Mutating a minibinder against the hydrogenase expression protein HypA

The target is a Bacteroidota protein annotated as hydrogenase expression protein HypA, possibly just one domain of it. Its site is mostly helical and rich in methionine, and the binder is a 79-residue helical miniprotein.

Target sequence: MDIKQFLFSLPDKVAPEAVEGLSTLFHFDIADAGLFTVKLDNGKFDVSEGLTGEATCKVTSSAEVLEKLLSKELNPMMAMMTGKLKISNVGEMLKYAKMFGLM

Starting binder: NKEEEAEEIVELLSEAFQEIEEAIENDEELDINPEPFKTLFEEVKKYLSENEDFDDVAEEAEDRFERILRKLKRKKKKQ

Computed backbone of the complex, before any changes:
Amino acid sequence: MDIKQFLFSLPDKVAPEAVEGLSTLFHFDIADAGLFTVKLDNGKFDVSEGLTGEATCKVTSSAEVLEKLLSKELNPMMAMMTGKLKISNVGEMLKYAKMFGLM
Amino acid sequence: NKEEEAEEIVELLSEAFQEIEEAIENDEELDINPEPFKTLFEEVKKYLSENEDFDDVAEEAEDRFERILRKLKRKKKKQ
């Protein structure tokens, strides 16, 4: 699985109505895949390379771990408990986990 | 739908608890860091408490969580 392609495809997979009124900014620091910013702001859903803006939640993992999470081969809660997935703001992640394909 | 999302979170938590419990029962090595485990559970409990319909579920999960922590501490002390 190509992590960059997956993240950049997210705006096409989510209905515009589902992101209306939402405001959040996620940083993804994925070893062996890169750094990414996912921003939702008043109906706009933007994905870019690099860490820009001020993140409400930072996500850190390896590419392999993220691939397993997205394919449902790894329970995200087990990944967090074992340190394979680091989430700086678990409450924010829980709100968006399904949208990002992590739950 | 917040109720559906909460149910999915509970299911994922229950599956993780079961995996940990089975590993302990089978005397398998666990690479569980207690602090991330506690932090994750506290945030899940907070999320569930936003809806009174999940109060019983949250209480049951907390009891199970505490039992798991006690078992992890005992395993560590035997080493």

One part of the site runs from Asn75 to Thr82 and includes Met77, Met78, Met80 and Met81. The other comprises Val90, Gly91, Leu94, Lys95, Lys98 and Met103. Below, residues numbered 75 or higher are the target's and the rest are the binder's. All structures and binding changes here are computed, not measured. Each round mutates the parent, meaning the best design so far, and is compared with it.

Round 1 combines p.Glu15Asp, p.Glu19Asp, p.Asn33Leu and p.Glu43Arg. In the first helix, Glu15 grazes the target's Asn75 and Glu19 rests on Met78. Loop residue Asn33 forms a backbone hydrogen bond with Met81, and Glu43 in the second helix meets Val90. The variant scores below the parent. Leu33 keeps the bond and adds Thr82, and Arg43 stays on Val90, but the shorter Asp19 loses Met78, one possible cost.

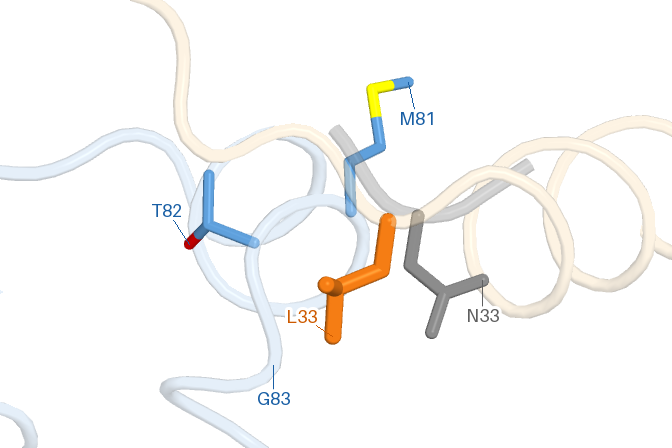
The p.Asn33Leu mutation near Met81, Thr82 and Gly83, with the old side chain gray, the new one orange and target residues blue. Only one of the repeated predictions is pictured each time, with dashes for its possible hydrogen bonds; the text goes by what most predictions agree on, which may be fewer bonds.

Round 2 brings p.Leu13Phe, p.Ala16Val, p.Asp31Trp and p.Leu40Phe. Leu13 lies against Met77, Ala16 against Met78, and Leu40 against Met77, Met80 and Met81, while loop residue Asp31 skims Met81 and Thr82. The modelled interaction is essentially unchanged, so the parent stays. Val16 adds Met77, Trp31 settles on Thr82, and Phe40 trades Met80 and Met81 for Val90 and Leu94. Phe13 loses its contact, so gains and losses may cancel.

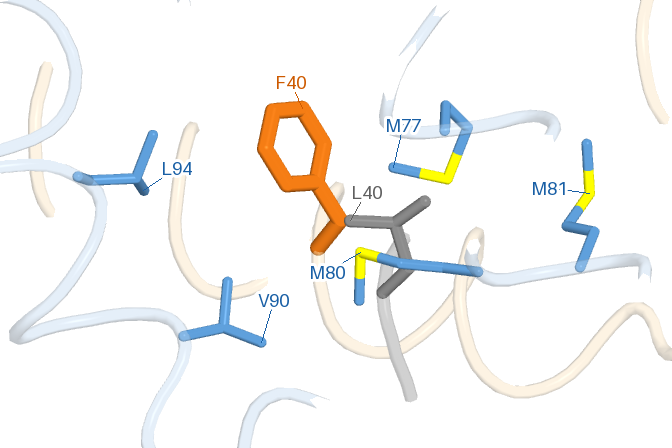
The p.Leu40Phe mutation with target Met77, Met80, Met81, Val90 and Leu94.

Round 3 pairs p.Phe37Asn with p.Tyr47Phe in the second helix, where Phe37 touches Met81 and Tyr47 touches Leu94. The pair is computed to be favorable and is carried forward. Asn37 still contacts Met81 and also hydrogen-bonds to its backbone, while Phe17 and Phe41 now meet that methionine too. Phe47 touches Leu94 and Lys95. A smaller amide may let Met81 nestle among the binder's rings, and dropping a hydroxyl may suit Leu94, but neither mutation is isolated.

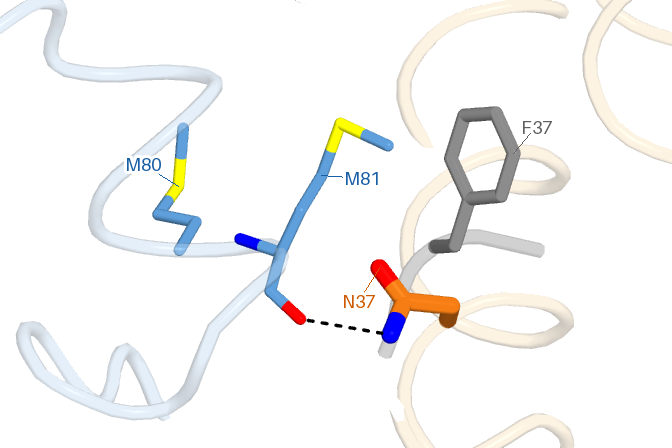
The p.Phe37Asn mutation beside target Met80 and Met81.

Round 4 is p.Glu5Thr, early in the first helix, where the glutamate only brushes Lys98. It is expected to enhance affinity and joins the parent. Thr5 lightly touches Leu94, Lys98 and Met103. A small, uncharged side chain may suit that partly greasy patch, though such faint contacts explain little.

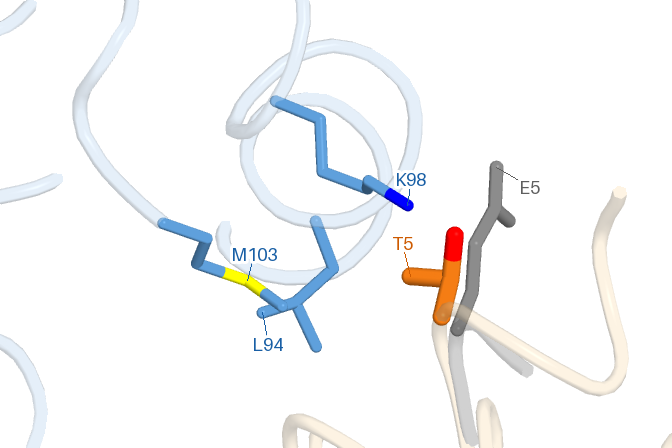
The p.Glu5Thr mutation with target Leu94, Lys98 and Met103.

Round 5 applies p.Ala16Ile, p.Phe41Leu, p.Val44Glu and p.Phe65Val. Ala16 sits on Met78, Val44 grazes Val90 and Leu94, and both Phe41 and the third helix's Phe65 contact Met81. The result scores far below the parent. The complex cannot be modelled with confidence, so there are no contacts to read. Shrinking two rings and putting a charge among nonpolar residues could disturb the binder's own core.

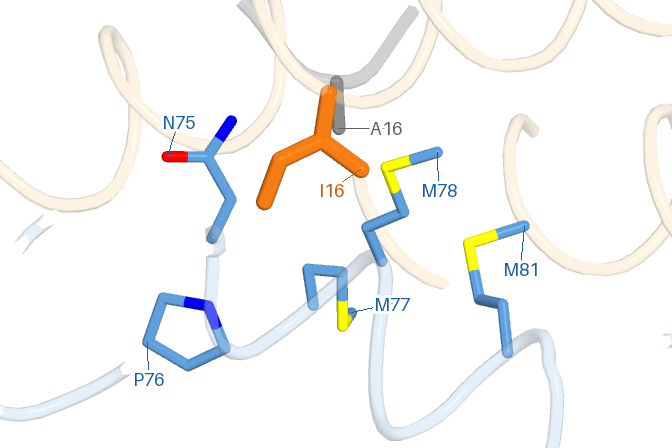
The site of p.Ala16Ile with target Asn75, Pro76, Met77, Met78 and Met81.

In round 6, p.Glu4Asp shortens a first-helix residue that forms a salt bridge with Lys98. The design scores level with the parent and is not kept. Asp4 barely reaches the lysine, suggesting this bridge is dispensable, perhaps because Glu8 supplies another.

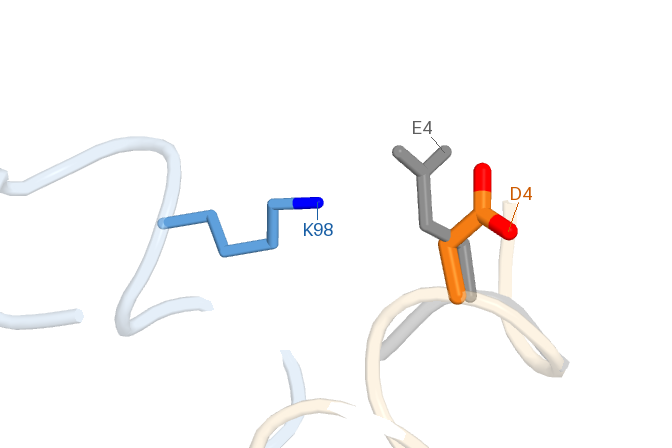
The p.Glu4Asp mutation near target Lys98.

Round 7 tests p.Leu12Arg. This first-helix leucine lies against Asn75, Pro76 and Met103, with a backbone hydrogen bond to Asn75. Expected affinity hardly moves, and Leu12 stays. Arg12 keeps the bond and exchanges Met103 for Met77, while Glu8 loses its salt bridge. Arginine's long carbon stem can probably stand in for leucine.

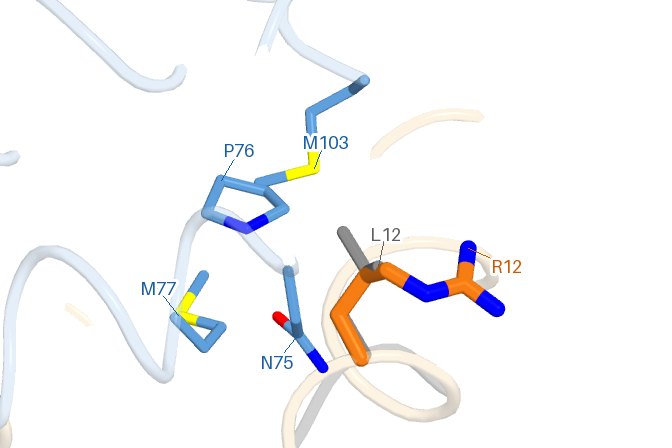
The p.Leu12Arg mutation with target Asn75, Pro76, Met77 and Met103.

Round 8 groups p.Glu8Val, p.Ala16Ile, p.Asn37Ala and p.Phe65Glu. Glu8 pairs with Lys98, Ala16 touches Met78, and Asn37 and Phe65 both contact Met81, the asparagine with its hydrogen bond. The modelled interaction gets weaker. Ile16 spreads across Asn75, Met77, Met78 and Met81, and Val8 finds Met103. However, Val8 cannot form the salt bridge, Ala37 lacks the hydrogen bond, and Glu65 leaves Met81. Those losses plausibly outweigh the added packing.

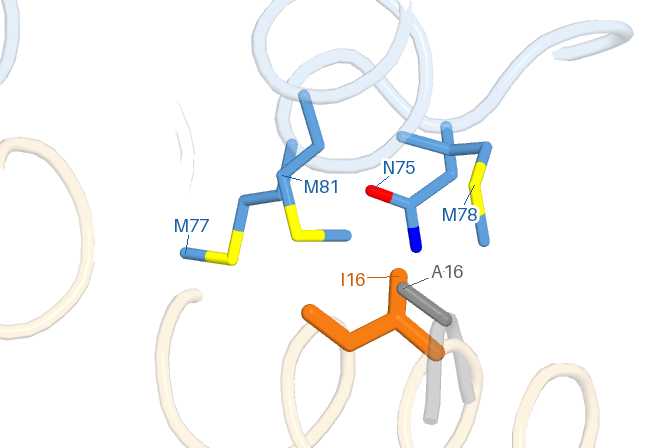
The p.Ala16Ile mutation with target Asn75, Met77, Met78 and Met81.

Round 9 shortens both of Lys98's salt-bridge partners with p.Glu4Asp and p.Glu8Asp. The pair is computed to be neutral and is set aside. Asp4 again falls short, but Asp8 holds its bridge, so either acid seems adequate at position 8.

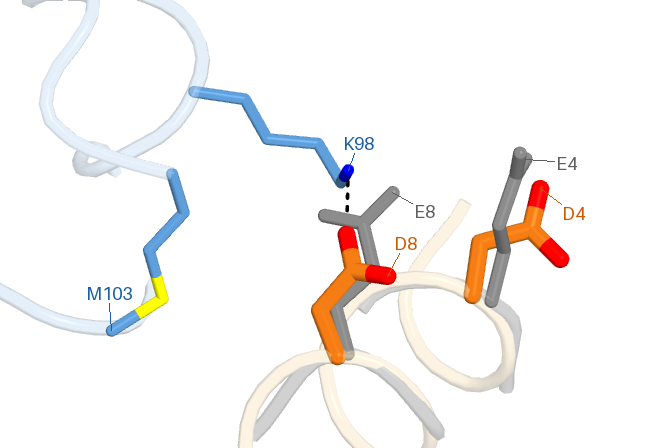
The p.Glu8Asp and p.Glu4Asp mutations with target Lys98 and Met103.

Round 10 combines p.Glu8Asp, at that Lys98 bridge, with p.Asp31Asn, where the loop skims Met81 and Thr82. The variant scores about the same as the parent, which stays. Asp8 keeps the charge pairing and Asn31 remains peripheral, consistent with two conservative swaps.

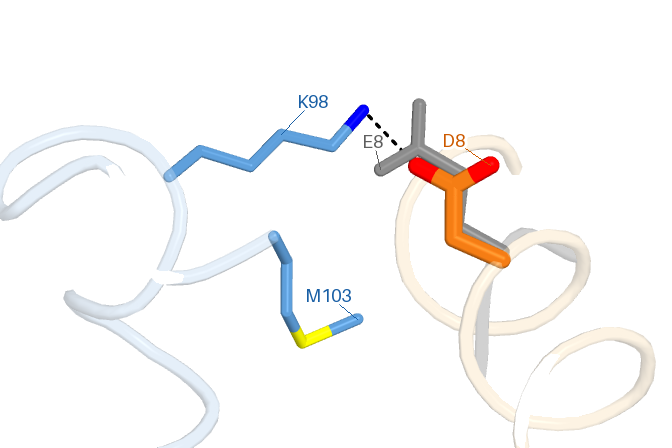
The p.Glu8Asp mutation with target Lys98 and Met103.

Round 11 makes p.Leu13Glu, p.Ile32Met, p.Asn37Pro and p.Phe41Tyr. Leu13 rests on Met77, Ile32 grazes Met81 and Thr82, Asn37 hydrogen-bonds to Met81, and Phe41 lies against it. Together they are expected to reduce affinity sharply. Met32 stays marginal, Glu13 scarcely touches Met77, Pro37 loses the hydrogen bond, and Tyr41 loses contact. Both methionines probably get poorer surroundings, and proline may also strain the second helix.

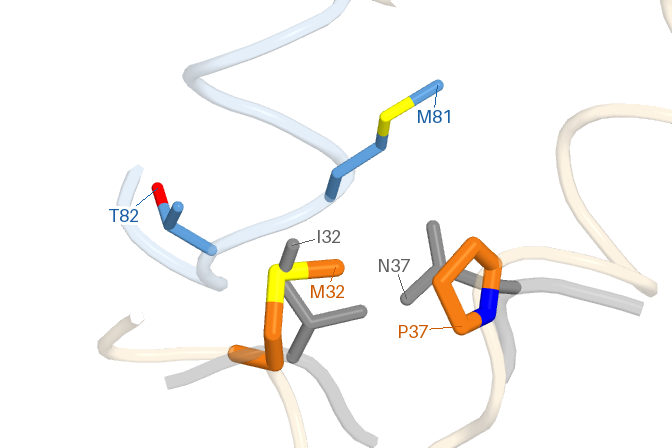
The p.Asn37Pro and p.Ile32Met mutations with target Met81 and Thr82.

Round 12 changes only the leucine facing Met77, with p.Leu13Lys. This is computed to be unfavorable. Lys13 still lies against Met77, although Phe47 loses Lys95. The likely cost is placing a charge in a nonpolar spot, which would also fit Glu13 earlier and the tolerance of Phe13 within its group.

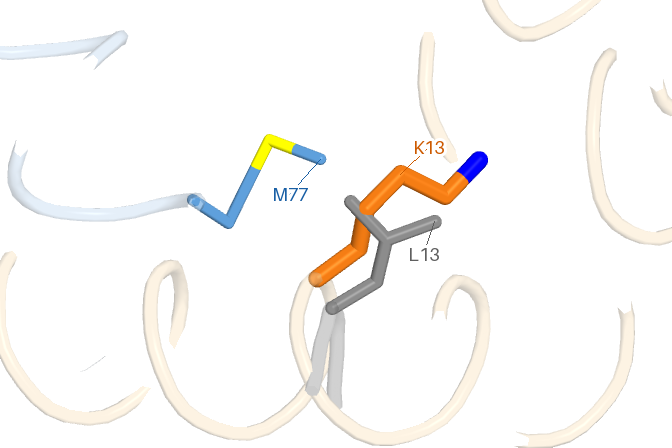
The p.Leu13Lys mutation beside target Met77.

Round 13 joins p.Ala23Met, at a first-helix position without steady target contact, to p.Asp31Asn at the loop's light contact with Met81 and Thr82. The modelled interaction holds steady, and neither is adopted. Met23 only brushes Met78, apparently too little to matter, and Asn31 stays at the edge.

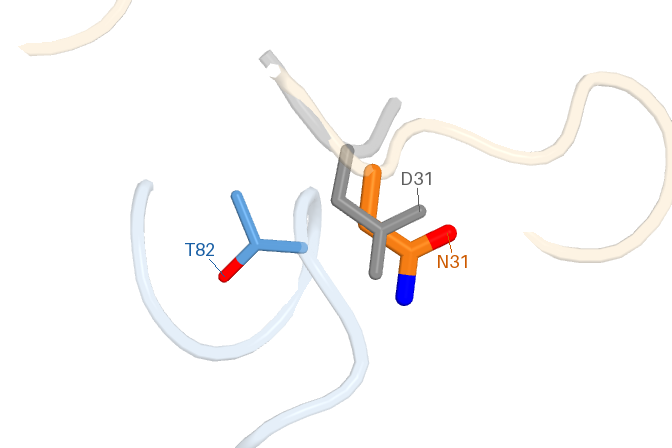
The p.Asp31Asn mutation near target Thr82.

Round 14 tries p.Leu12Thr and p.Phe47Tyr. Leu12 covers Asn75, Pro76 and Met103, and Phe47 covers Leu94 and Lys95. The combination scores below the parent. Thr12 keeps the backbone bond and Pro76 and picks up Met77, but no longer packs against Asn75 or Met103. Tyr47 retains both partners. The short threonine, the restored hydroxyl or both could be responsible.

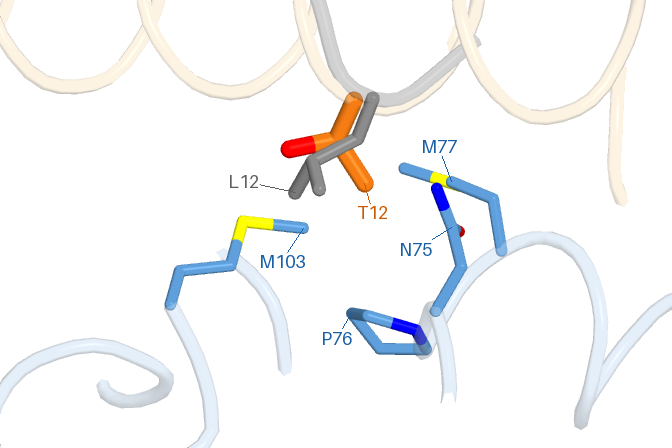
The p.Leu12Thr mutation with target Asn75, Pro76, Met77 and Met103.

Round 15 alters the loop with p.Asp31Gly and p.Ile32Trp, both at residues that graze Met81 and Thr82. The modelled interaction weakens. Neither replacement makes a firm contact, and Phe65 loses Met81. A flexible glycine beside a bulky tryptophan may unsettle the packing around that methionine.

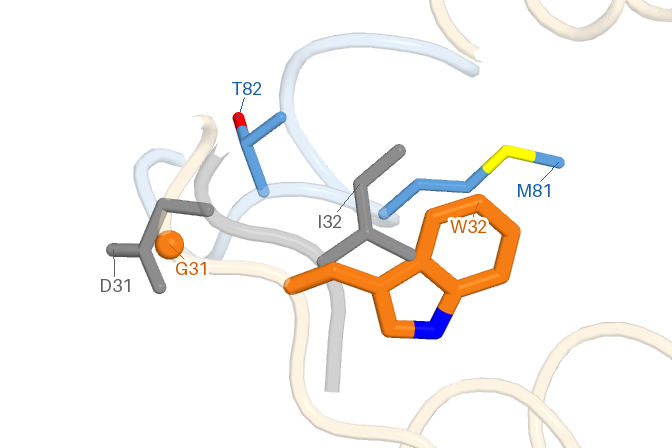
The p.Ile32Trp and p.Asp31Gly mutations with target Met81 and Thr82.

Round 16 takes p.Asp31Asn alone, at the same faint contact with Met81 and Thr82. It is computed to be neutral, leaving the parent in place. Asn31 touches both just as lightly, so the charge here seems unimportant.

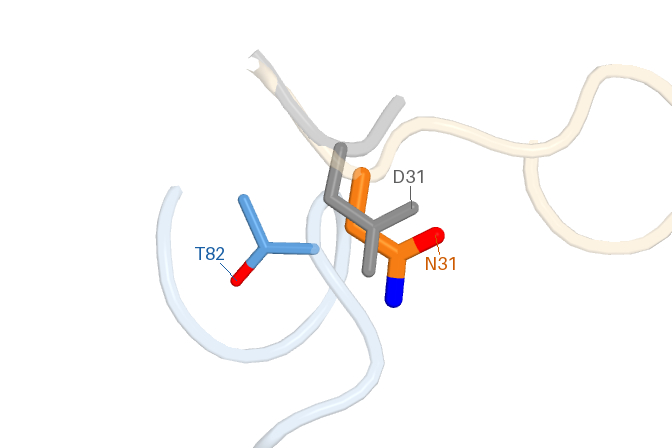
The p.Asp31Asn mutation beside target Thr82.

Round 17 puts p.Glu42Gly and p.Glu43Lys into the second helix. Glu42 has no steady partner on the target, and Glu43 leans on Val90. No real change in affinity is expected, and the parent stands. Gly42 makes no lasting contact, while Lys43 still meets Val90, suggesting that this contact uses the carbon stem regardless of charge.

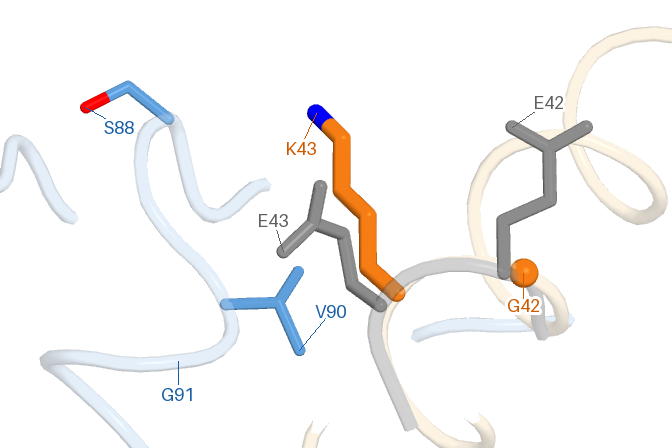
The p.Glu43Lys and p.Glu42Gly mutations with target Ser88, Val90 and Gly91.

Round 18 combines p.Lys2Met, p.Ala6Arg, p.Asp31Asn and p.Arg64Thr. Lys2 and Ala6 in the first helix and Arg64 in the third lack steady target contacts, and Asp31 skims Met81 and Thr82. The variant scores above the parent and replaces it. Met2 now lies against Lys95, Arg6 and Thr64 remain off the interface, and Asn31 stays peripheral. Swapping a positive charge for a nonpolar chain beside a target lysine is a plausible reason, but it is not isolated, and Asn31 alone was neutral.

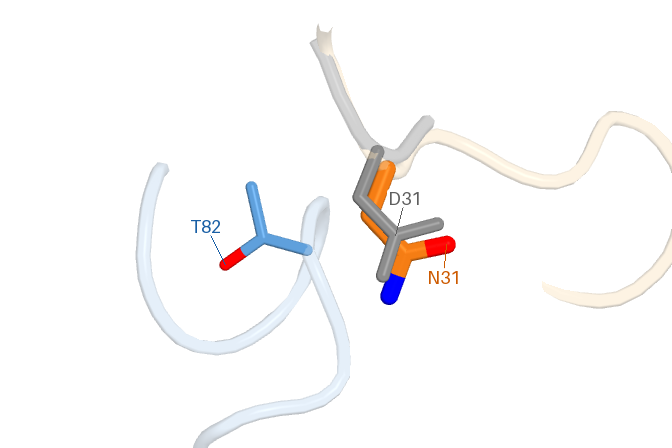
The p.Asp31Asn mutation with target Thr82.

That design is the overall best, carrying p.Lys2Met, p.Glu5Thr, p.Ala6Arg, p.Asp31Asn, p.Phe37Asn, p.Tyr47Phe and p.Arg64Thr. It scores far above the start, with a confidently predicted interface.

Final binder: NMEETREEIVELLSEAFQEIEEAIENDEELNINPEPNKTLFEEVKKFLSENEDFDDVAEEAEDTFERILRKLKRKKKKQ

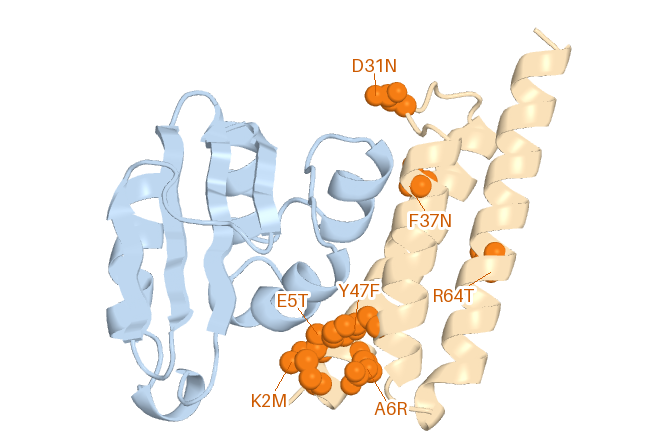
The final complex, with the target pale blue, the binder pale orange and side chains that differ from the start as orange spheres.

The predictions favor a largely nonpolar face over this target's methionines. Ile9 and Leu13 cover Met77, while Ala16, Glu19 and Ile20 line Met78. Met81 is surrounded by Ile20, Leu40, Phe41 and Phe65, with Asn37 bonding to its backbone. Position 12 appears to suit leucine or arginine against Asn75 and Pro76, and position 43 a long side chain of either charge on Val90. Around Leu94 and Lys95, the favored designs carry Thr5, Phe47 and Met2, though only the threonine is tested alone. An acid at position 8 pairs with Lys98, but no single salt bridge looks essential.

The predictions argue most directly against lysine, and probably any charge, at position 13. With less certainty, since the mutations come in groups, they also disfavor replacing Phe41 or Phe65, putting alanine or proline at 37, isoleucine at 16 or a charge at 44, and combining glycine with tryptophan in the loop at 31 and 32.